Scientist: The target is a VOC family protein from Sphingomonadaceae, possibly just one domain of it: MSRLYGNAIQAGYLVEALEPAIAFWTGTLGIGPFFVMPPPQFAWLRHDGQETERTDIIGQVALAQSGDIQIELIVPGPDASTYRDFLAGGGRGMHHLGMASDRFDDQRSAAIASGMTVATEGATQRTRFAYLQPPPDAPGPIIELIDMVPVMTEIYERVRAASQGWDGRDPMRAY

The starting nanobody, numbered sequentially along its chain, is: QVQLQESGGGLVQAGGSLRLSCAASGNTSSIITMGWYRQAPGKEREFVAAIFKSGKTNYADSVKGRFTISRDNAKNTVYLQMNSLKPEDTAVYYCASRSYDYWGQGTQVTVSS

Computed backbone of the complex, before any changes:
């Protein structure tokens, strides 16, 4: 548990293609099953402090649970985002830690006051999120604050329930 | 700076219709996205609908097919046409712009059964 930002509940990974990534995670790592989520529908999106209509930032996303940590696989969309900036800077693989926020506005403000920068943020039909970039010299991760409203808890519990005693069959599921 | 003023709320019987308006004033030329949110007593504020400058729209699942968001750029006004209203649509409806940075003060919608 972060004393400031809630529990770290998710490790987010950028992948080039969803099916090969799921095959690796389920086959080689034994983590699954993965649920392919419907694309987000944005109420608004802001990137680098600028509100934008270019909301195609996630091409595909899939979720699985490994014990107490959720694995999120993201195929980025073509529009500008923290995902595209990460790749352009030479980053690969793990992109962020997802934090279960219970005081979203306060925690976002506290992160900014501590020197983090909001790279990409928005609201979807289900919740709000904010990607926080550490200062350039800090050896820290990108953090995603996820506003943990009841619908998000329901989604994550369904993903967790499927992982309980999973036998390796049917590794890629529609949510 | 932008100011938002909601209007059009009121009391309506189930199955009825209402049209909400949100007039934007101030530095409105930079507004990309306008939207409606609602909050029922004892519940968290929830997304209802959004409209982009391009005319692209998104809706919460609970209102899809019943509510229509529209925009008059010349008047800097966004509308929410609410049809087939249900008691569970009862809430204070808030207009929002430029993400959640600008909010109106809200307008009450009450749907009697």
């Amino acid at each position: 548990m972060s004393r400031l930002y809630g529990n770290a509940i998710q490790a987010g990974y950028l992948v080039e293609a969803l099916e090969p990534a799921i095959a690796f995670w389920t086959g080689t790592l034994g983590i699954g099953p993965f649920f392919v989520m419907p694309p987000p529908q944005f109420a608004w999106l802001r990137h680098d402090g600028q509100e934008t209509e270019r909301t195609d930032i996630i091409g595909q996303v899939a979720l699985a649970q490994s014990g107490d940590i959720q694995i999120e696989l993201i195929v980025p969309g073509p529009d500008a985002s923290t995902y595209r900036d990460f790749l352009a800077g030479g980053g690969r693989g793990m992109h962020h830690l997802g934090m279960a926020s219970d005081r979203f506005d306060d925690q976002r403000s506290a992160a900014i006051a501590s020197g983090m920068t909001v790279a990409t943020e928005g609201a979807t039909q289900r919740t709000r999120f904010a990607y926080l970039q550490p200062p350039p010299d800090a050896p820290g991760p990108i953090i995603e604050l996820i506003d943990m409203v009841p619908v998000m808890t329901e989604i994550y519990e369904r993903v967790r329930a499927a992982s309980q005693g999973w036998d390796g069959r049917d590794p890629m599921r529609a949510y | 700076q932008v100011q938002l003023q909601e209007s059009g709320g009121g009391l309506v019987q189930a199955g009825g219709s209402l049209r909400l308006s949100c007039a934007a004033s101030g530095n409105t030329s930079s507004i990309i996205t306008m939207g409606w949110y609602r909050q029922a007593p004892g519940k968290e504020r929830e997304f209802v609908a959004a409209i982009f400058k391009s005319g692209k729209t998104n809706y919460a699942d609970s209102v899809k097919g019943r509510f229509t968001i529209s925009r008059d750029n010349a008047k800097n006004t966004v509308y929410l046409q609410m049809n087939s209203l249900k008691p569970e649509d009862t809430a204070v409806y808030y207009c929002a712009s430029r993400s959640y940075d600008y909010w109106g003060q809200g307008t009450q919608v009450t749907v009697s059964s």

Colleague: All the structures and binding outcomes here are computational estimates, and none has been measured.

Scientist: The first trial is Tyr100Arg, in the binder's CDR3. What happens?

Colleague: It is expected to hurt. Tyr100 rests against the target's Trp44, whereas with arginine the complex cannot be modelled confidently. A charged side chain is probably a poor substitute for a ring against that greasy surface.

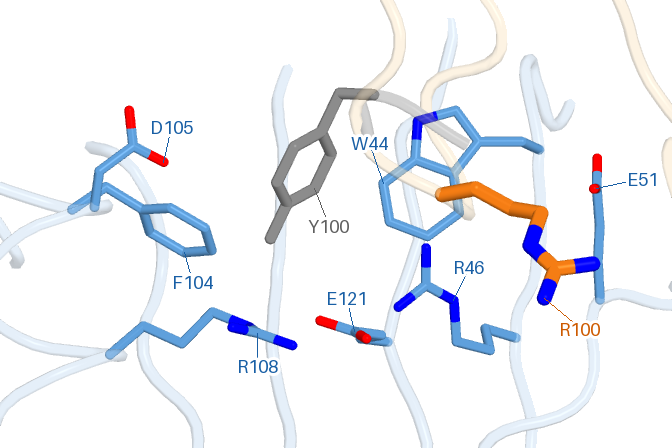
Tyr100Arg overlaid on the earlier design's pose near target Trp44, Arg46 and Glu51, with the old side chain gray, the new one orange and target residues blue. These views use one predicted model apiece and draw its polar contacts as dashes; the text goes by what most predictions agree on, which may be fewer bonds.

Scientist: What about Thr33Arg, in CDR1?

Colleague: That ranks far lower. Thr33 lies against the target's Trp44 and hydrogen bonds to Glu51, including through the backbone. Arginine might seem a natural partner for a glutamate, but the variant has no reliable docked position. It may be too long for the space threonine fills.

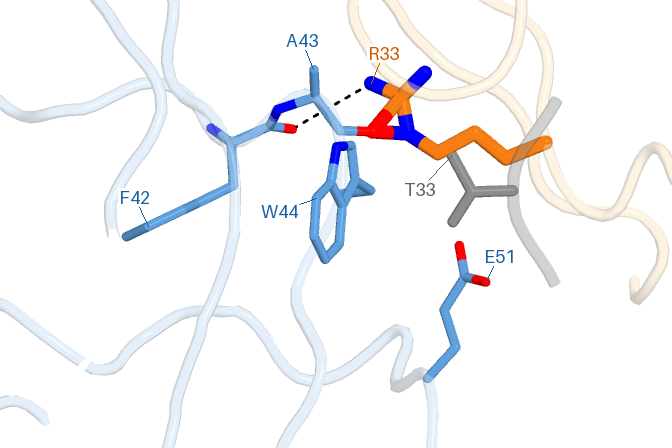
Thr33Arg, shown with target Phe42, Ala43, Trp44 and Glu51.

Scientist: And Tyr100Trp, back in CDR3?

Colleague: It is predicted to strengthen binding. Tryptophan keeps tyrosine's contact with the target's Trp44 and also reaches Ala43, so the larger ring plausibly covers more nonpolar surface. This becomes the best design so far.

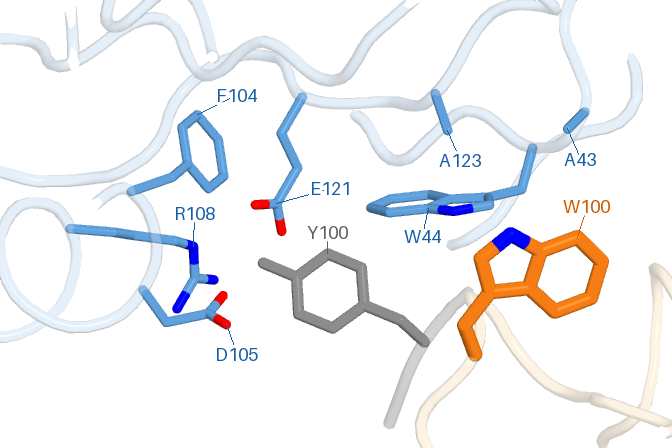
Tyr100Trp, with target residues including Ala43, Trp44 and Ala123.

Scientist: With Trp100 in place, how does Ala50Gly in CDR2 fare?

Colleague: It ranks lower, so Ala50 stays. The alanine's methyl group touches the target's Ala43, and glycine has no lasting contact. The binder's Asn58 gains a hydrogen bond to the backbone of the target's Gln41, but that apparently does not make up for the lost packing.

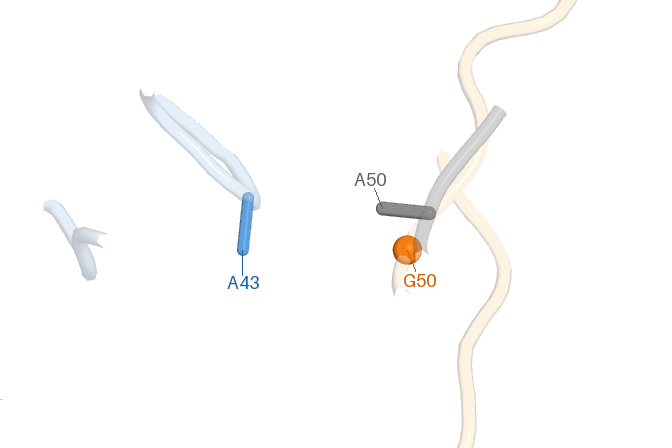
Ala50Gly beside target Ala43.

Scientist: What does Asp101Glu do in CDR3?

Colleague: It ranks about level with the best design so far and is not kept. Asp101 forms a salt bridge with the target's Arg46, while the longer glutamate finds no stable partner. The binder's Thr33 also loses its backbone hydrogen bond to Glu51. The contacts don't explain why these losses cost so little.

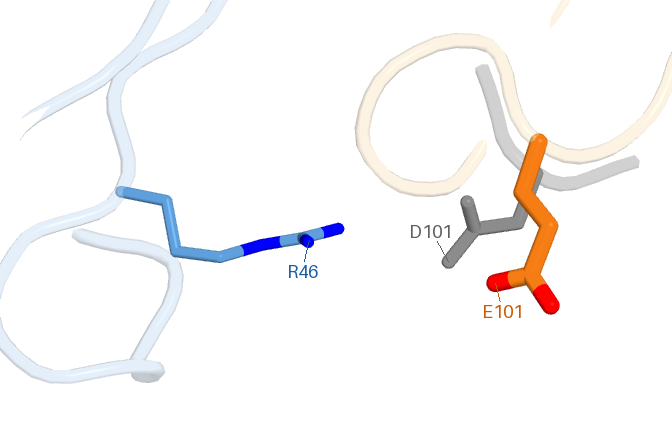
Asp101Glu beside target Arg46.

Scientist: How about Ser30Arg, in CDR1?

Colleague: No real change is predicted, and Ser30 stays. Serine and arginine both only graze the target's Glu51. The position seems too peripheral for the added charge to find a firm partner.

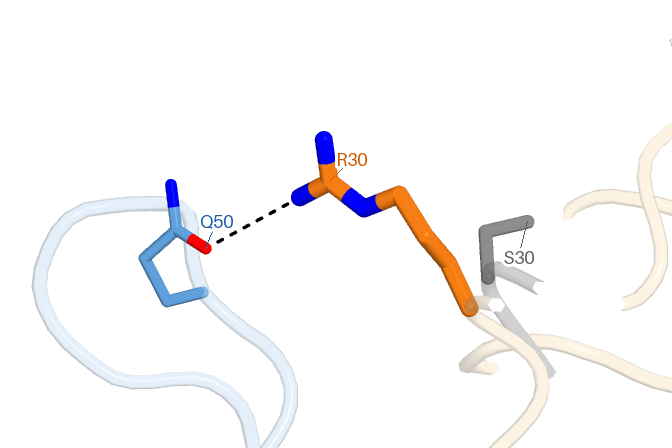
Ser30Arg near target Gln50.

Scientist: Ser99Thr adds a methyl group in CDR3. What is the outcome?

Colleague: It is expected to reduce affinity sharply. Ser99 sits against the target's Trp44, and with threonine no trustworthy complex emerges. I infer that this spot has little room, or that the loop cannot accommodate a side chain branching so close to the backbone.

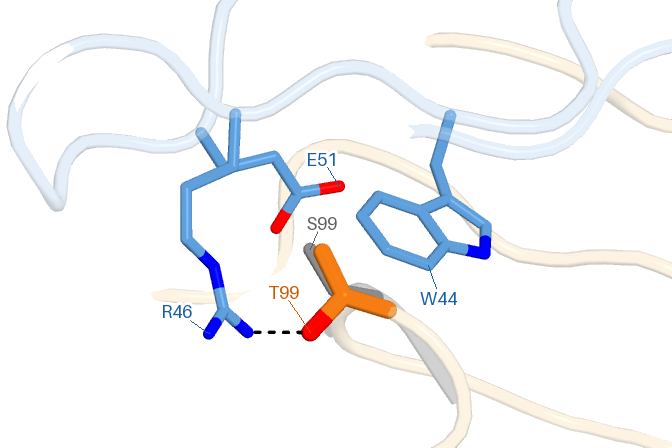
Ser99Thr, shown with target Trp44, Arg46 and Glu51.

Scientist: And Asn58Thr, in CDR2?

Colleague: That ranks far higher and becomes the best design so far. Asn58 touches the target's Gln41 and hydrogen bonds to the backbone of Phe42. Threonine keeps both interactions and adds packing against Phe42 and Gln125. The binder's Phe52, already on Glu53 and Thr55, now also meets Phe42, Ala43 and Trp44. Threonine offers a hydroxyl for bonding and a methyl for packing, and its compact shape may let CDR2 settle closer.

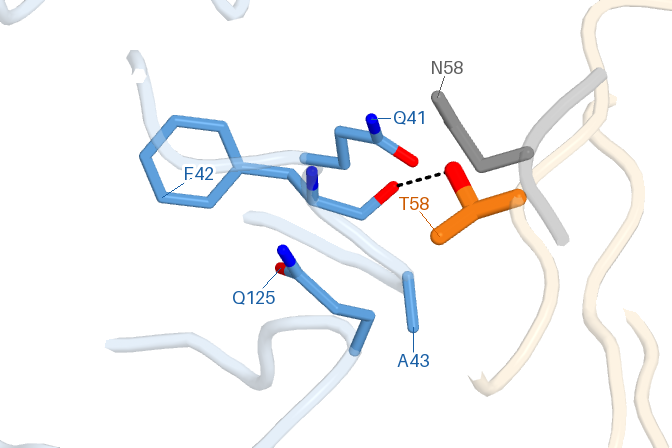
Asn58Thr among target Gln41, Phe42, Ala43 and Gln125.

Scientist: What about Thr33Ala in CDR1 together with Ser54Pro in CDR2?

Colleague: The pair is expected to hurt badly, and neither is kept. Thr33 normally rests on the target's Trp44 and hydrogen bonds to Glu51, while Ser54 bonds to Glu53 through both backbone and side chain. The variant's placement is too uncertain to read contacts from. Both mutations remove a hydroxyl, and proline also lacks a backbone NH, so either or both could be responsible.

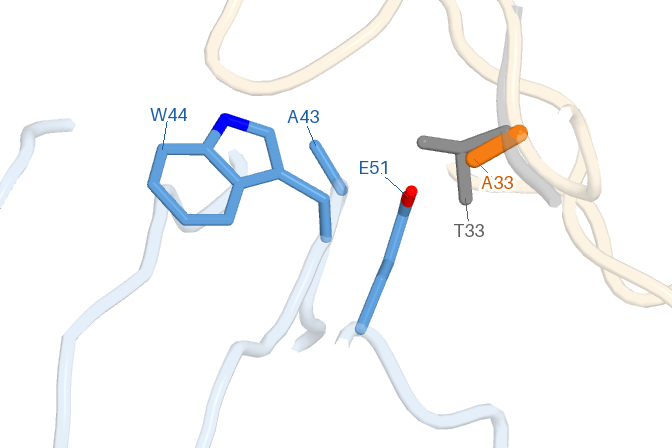
Thr33Ala overlaid on the earlier design's pose, with target Ala43, Trp44 and Glu51.

Scientist: How does Ile32Val in CDR1 compare?

Colleague: Predicted binding is essentially unchanged, so Ile32 remains. Valine lies against the target's Glu51 and Glu53 just as isoleucine does, which suggests that isoleucine's extra carbon adds little.

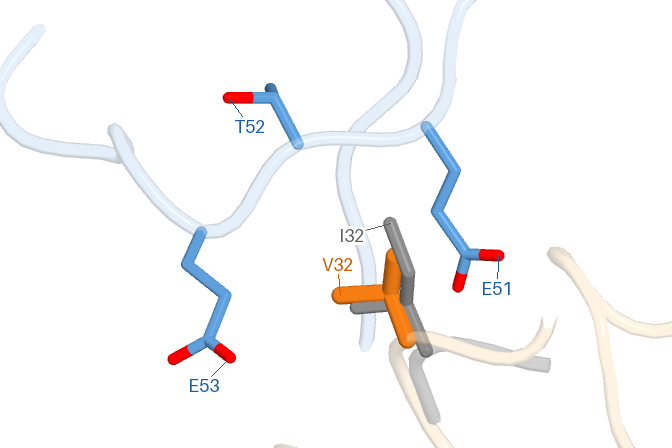
Ile32Val alongside target Glu51, Thr52 and Glu53.

Scientist: What happens with Arg98Gly and Ser99Gly together in CDR3?

Colleague: They are expected to enhance affinity, and both enter the best design so far. Going into this trial, Arg98 only brushes the target's Glu51, while Ser99 touches Trp44 and hydrogen bonds to Glu51. Afterwards, Gly98 makes a backbone hydrogen bond to Arg46, and Gly99 makes one to Glu51. Glycines may let the loop bring its main chain up to these charged residues, though neither mutation can be credited separately.

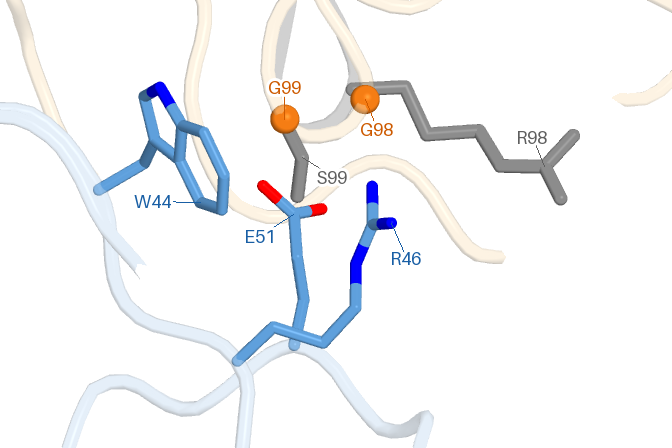
Arg98Gly and Ser99Gly, with target Trp44, Arg46 and Glu51.

Scientist: With those glycines in the loop, what does Asp101Glu do now?

Colleague: Again it neither helps nor hurts appreciably in the predictions, and Asp101 stays. This time glutamate preserves the salt bridge to the target's Arg46. The more flexible loop may accommodate its extra length, but with no evident gain.

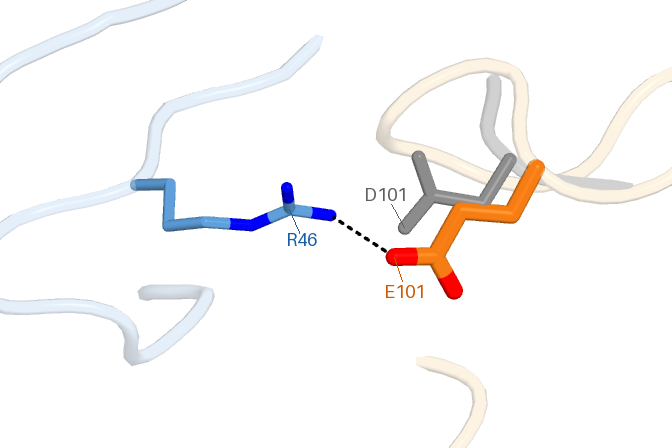
Asp101Glu shown with target Arg46.

Scientist: And Trp100Leu, next door?

Colleague: It ranks about the same, so Trp100 is retained. Leucine packs against the target's Trp44 as tryptophan does, although the binder's Gly98 loses its backbone bond to Arg46. Taken with the arginine result, this suggests that position 100 needs a sizeable nonpolar side chain, which need not be aromatic in this version of the loop.

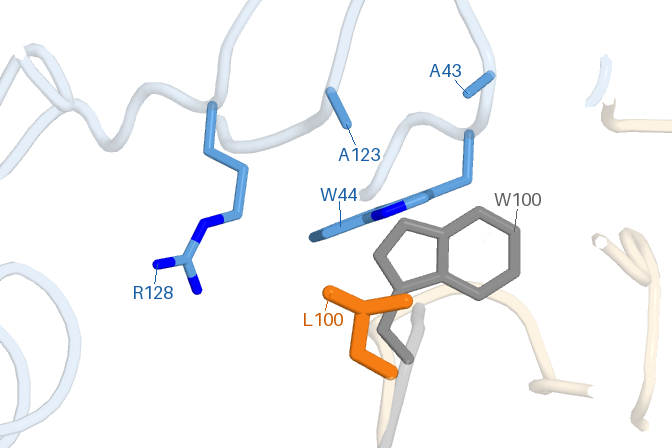
Trp100Leu, with target Ala43, Trp44, Ala123 and Arg128.

Scientist: What if Gly99Met and Trp100Leu come together?

Colleague: That is predicted to weaken binding greatly, and neither is kept. Methionine trades glycine's backbone bond to the target's Glu51 for packing against Trp44, Arg46 and Glu51, while Leu100 hardly reaches Trp44. The binder's Phe52 also loses Trp44, and Asp101 loses its salt bridge. Gly98 shifts its backbone bond from Arg46 to Trp44, and Lys56 gains a bond to the backbone of Glu53. Since Trp100Leu alone makes little difference, methionine is the likely cause, at least alongside leucine. As with threonine, added bulk at 99 seems to disturb the fit.

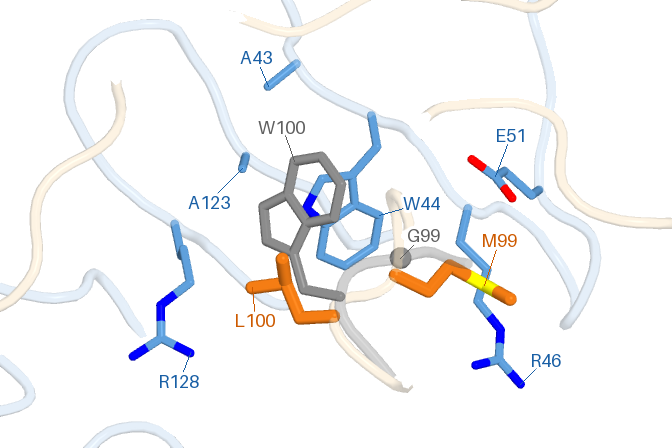
Gly99Met and Trp100Leu, with target residues including Trp44, Arg46 and Glu51.

Scientist: How about Ile32Gly in CDR1 with Phe52Pro in CDR2?

Colleague: The pair ranks far lower and is dropped. Ile32 lies on the target's Glu51 and Glu53, but glycine only skims Glu51. Phe52 spans Phe42, Ala43, Trp44, Glu53 and Thr55, of which proline keeps just Glu53. The binder's Lys53 and Lys56 lose their hydrogen bonds to Glu53 and Thr55, and Thr58 no longer packs against Phe42. New contacts, from Thr58 to Ala43 and from Trp100 to Ala123 and Arg128, apparently fail to compensate. Lost nonpolar bulk and an altered loop shape are plausible causes, but the two mutations cannot be separated.

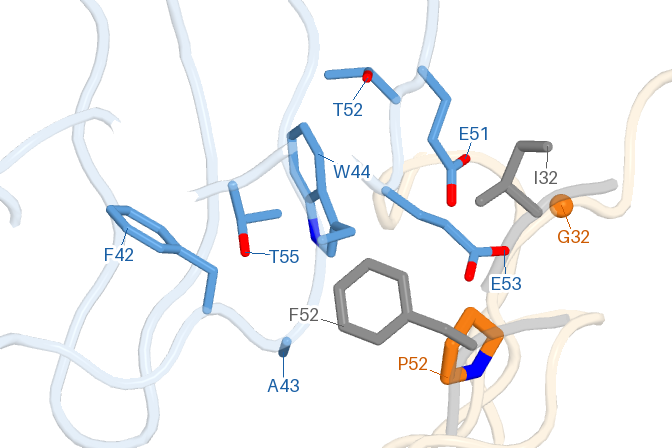
Ile32Gly and Phe52Pro, with target Phe42, Ala43, Trp44, Glu51, Glu53 and Thr55.

Scientist: So which design is best overall?

Colleague: The one carrying Asn58Thr, Arg98Gly, Ser99Gly and Tyr100Trp. It ranks far higher than the start, and its interface is predicted with confidence: QVQLQESGGGLVQAGGSLRLSCAASGNTSSIITMGWYRQAPGKEREFVAAIFKSGKTTYADSVKGRFTISRDNAKNTVYLQMNSLKPEDTAVYYCASGGWDYWGQGTQVTVSS

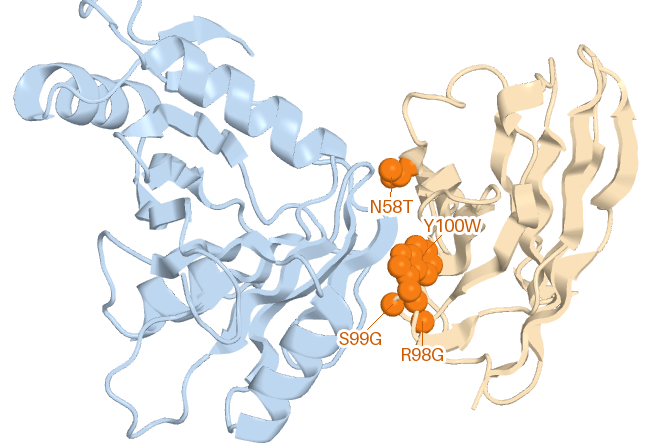
The whole final complex, with the target pale blue, the binder pale orange and the side chains that differ from the start as orange spheres.

Scientist: What does this target want from a binder?

Colleague: The predictions favor nonpolar cover over the target's Phe42, Ala43 and Trp44. The binder supplies it with a broad ring at Phe52, a methyl at Ala50, a compact threonine at 33 and a large hydrophobic residue at 100, where tryptophan and leucine fare alike. Threonine at 58, which combines packing with a hydrogen bond to the Phe42 backbone, gives the clearest gain.

Around that patch, they favor polar partners. Glycines at binder positions 98 and 99 offer backbone bonds to the target's Arg46 and Glu51, and either acidic residue at 101 can pair with Arg46. The binder's Lys53 and Ser54 bond to Glu53 and Lys56 to Thr55, while isoleucine or valine at 32 rests on Glu51 and Glu53. From the framework, Phe47 meets the target's Ala43 and Gln125, and Asp61 pairs with Arg126, though no trial varies either.

The predictions disfavor arginine at binder positions 33 and 100, anything bulkier than serine at 99, and losing the methyl at 50. Prolines at 52 and 54 are also suspect, although each appears only alongside another mutation.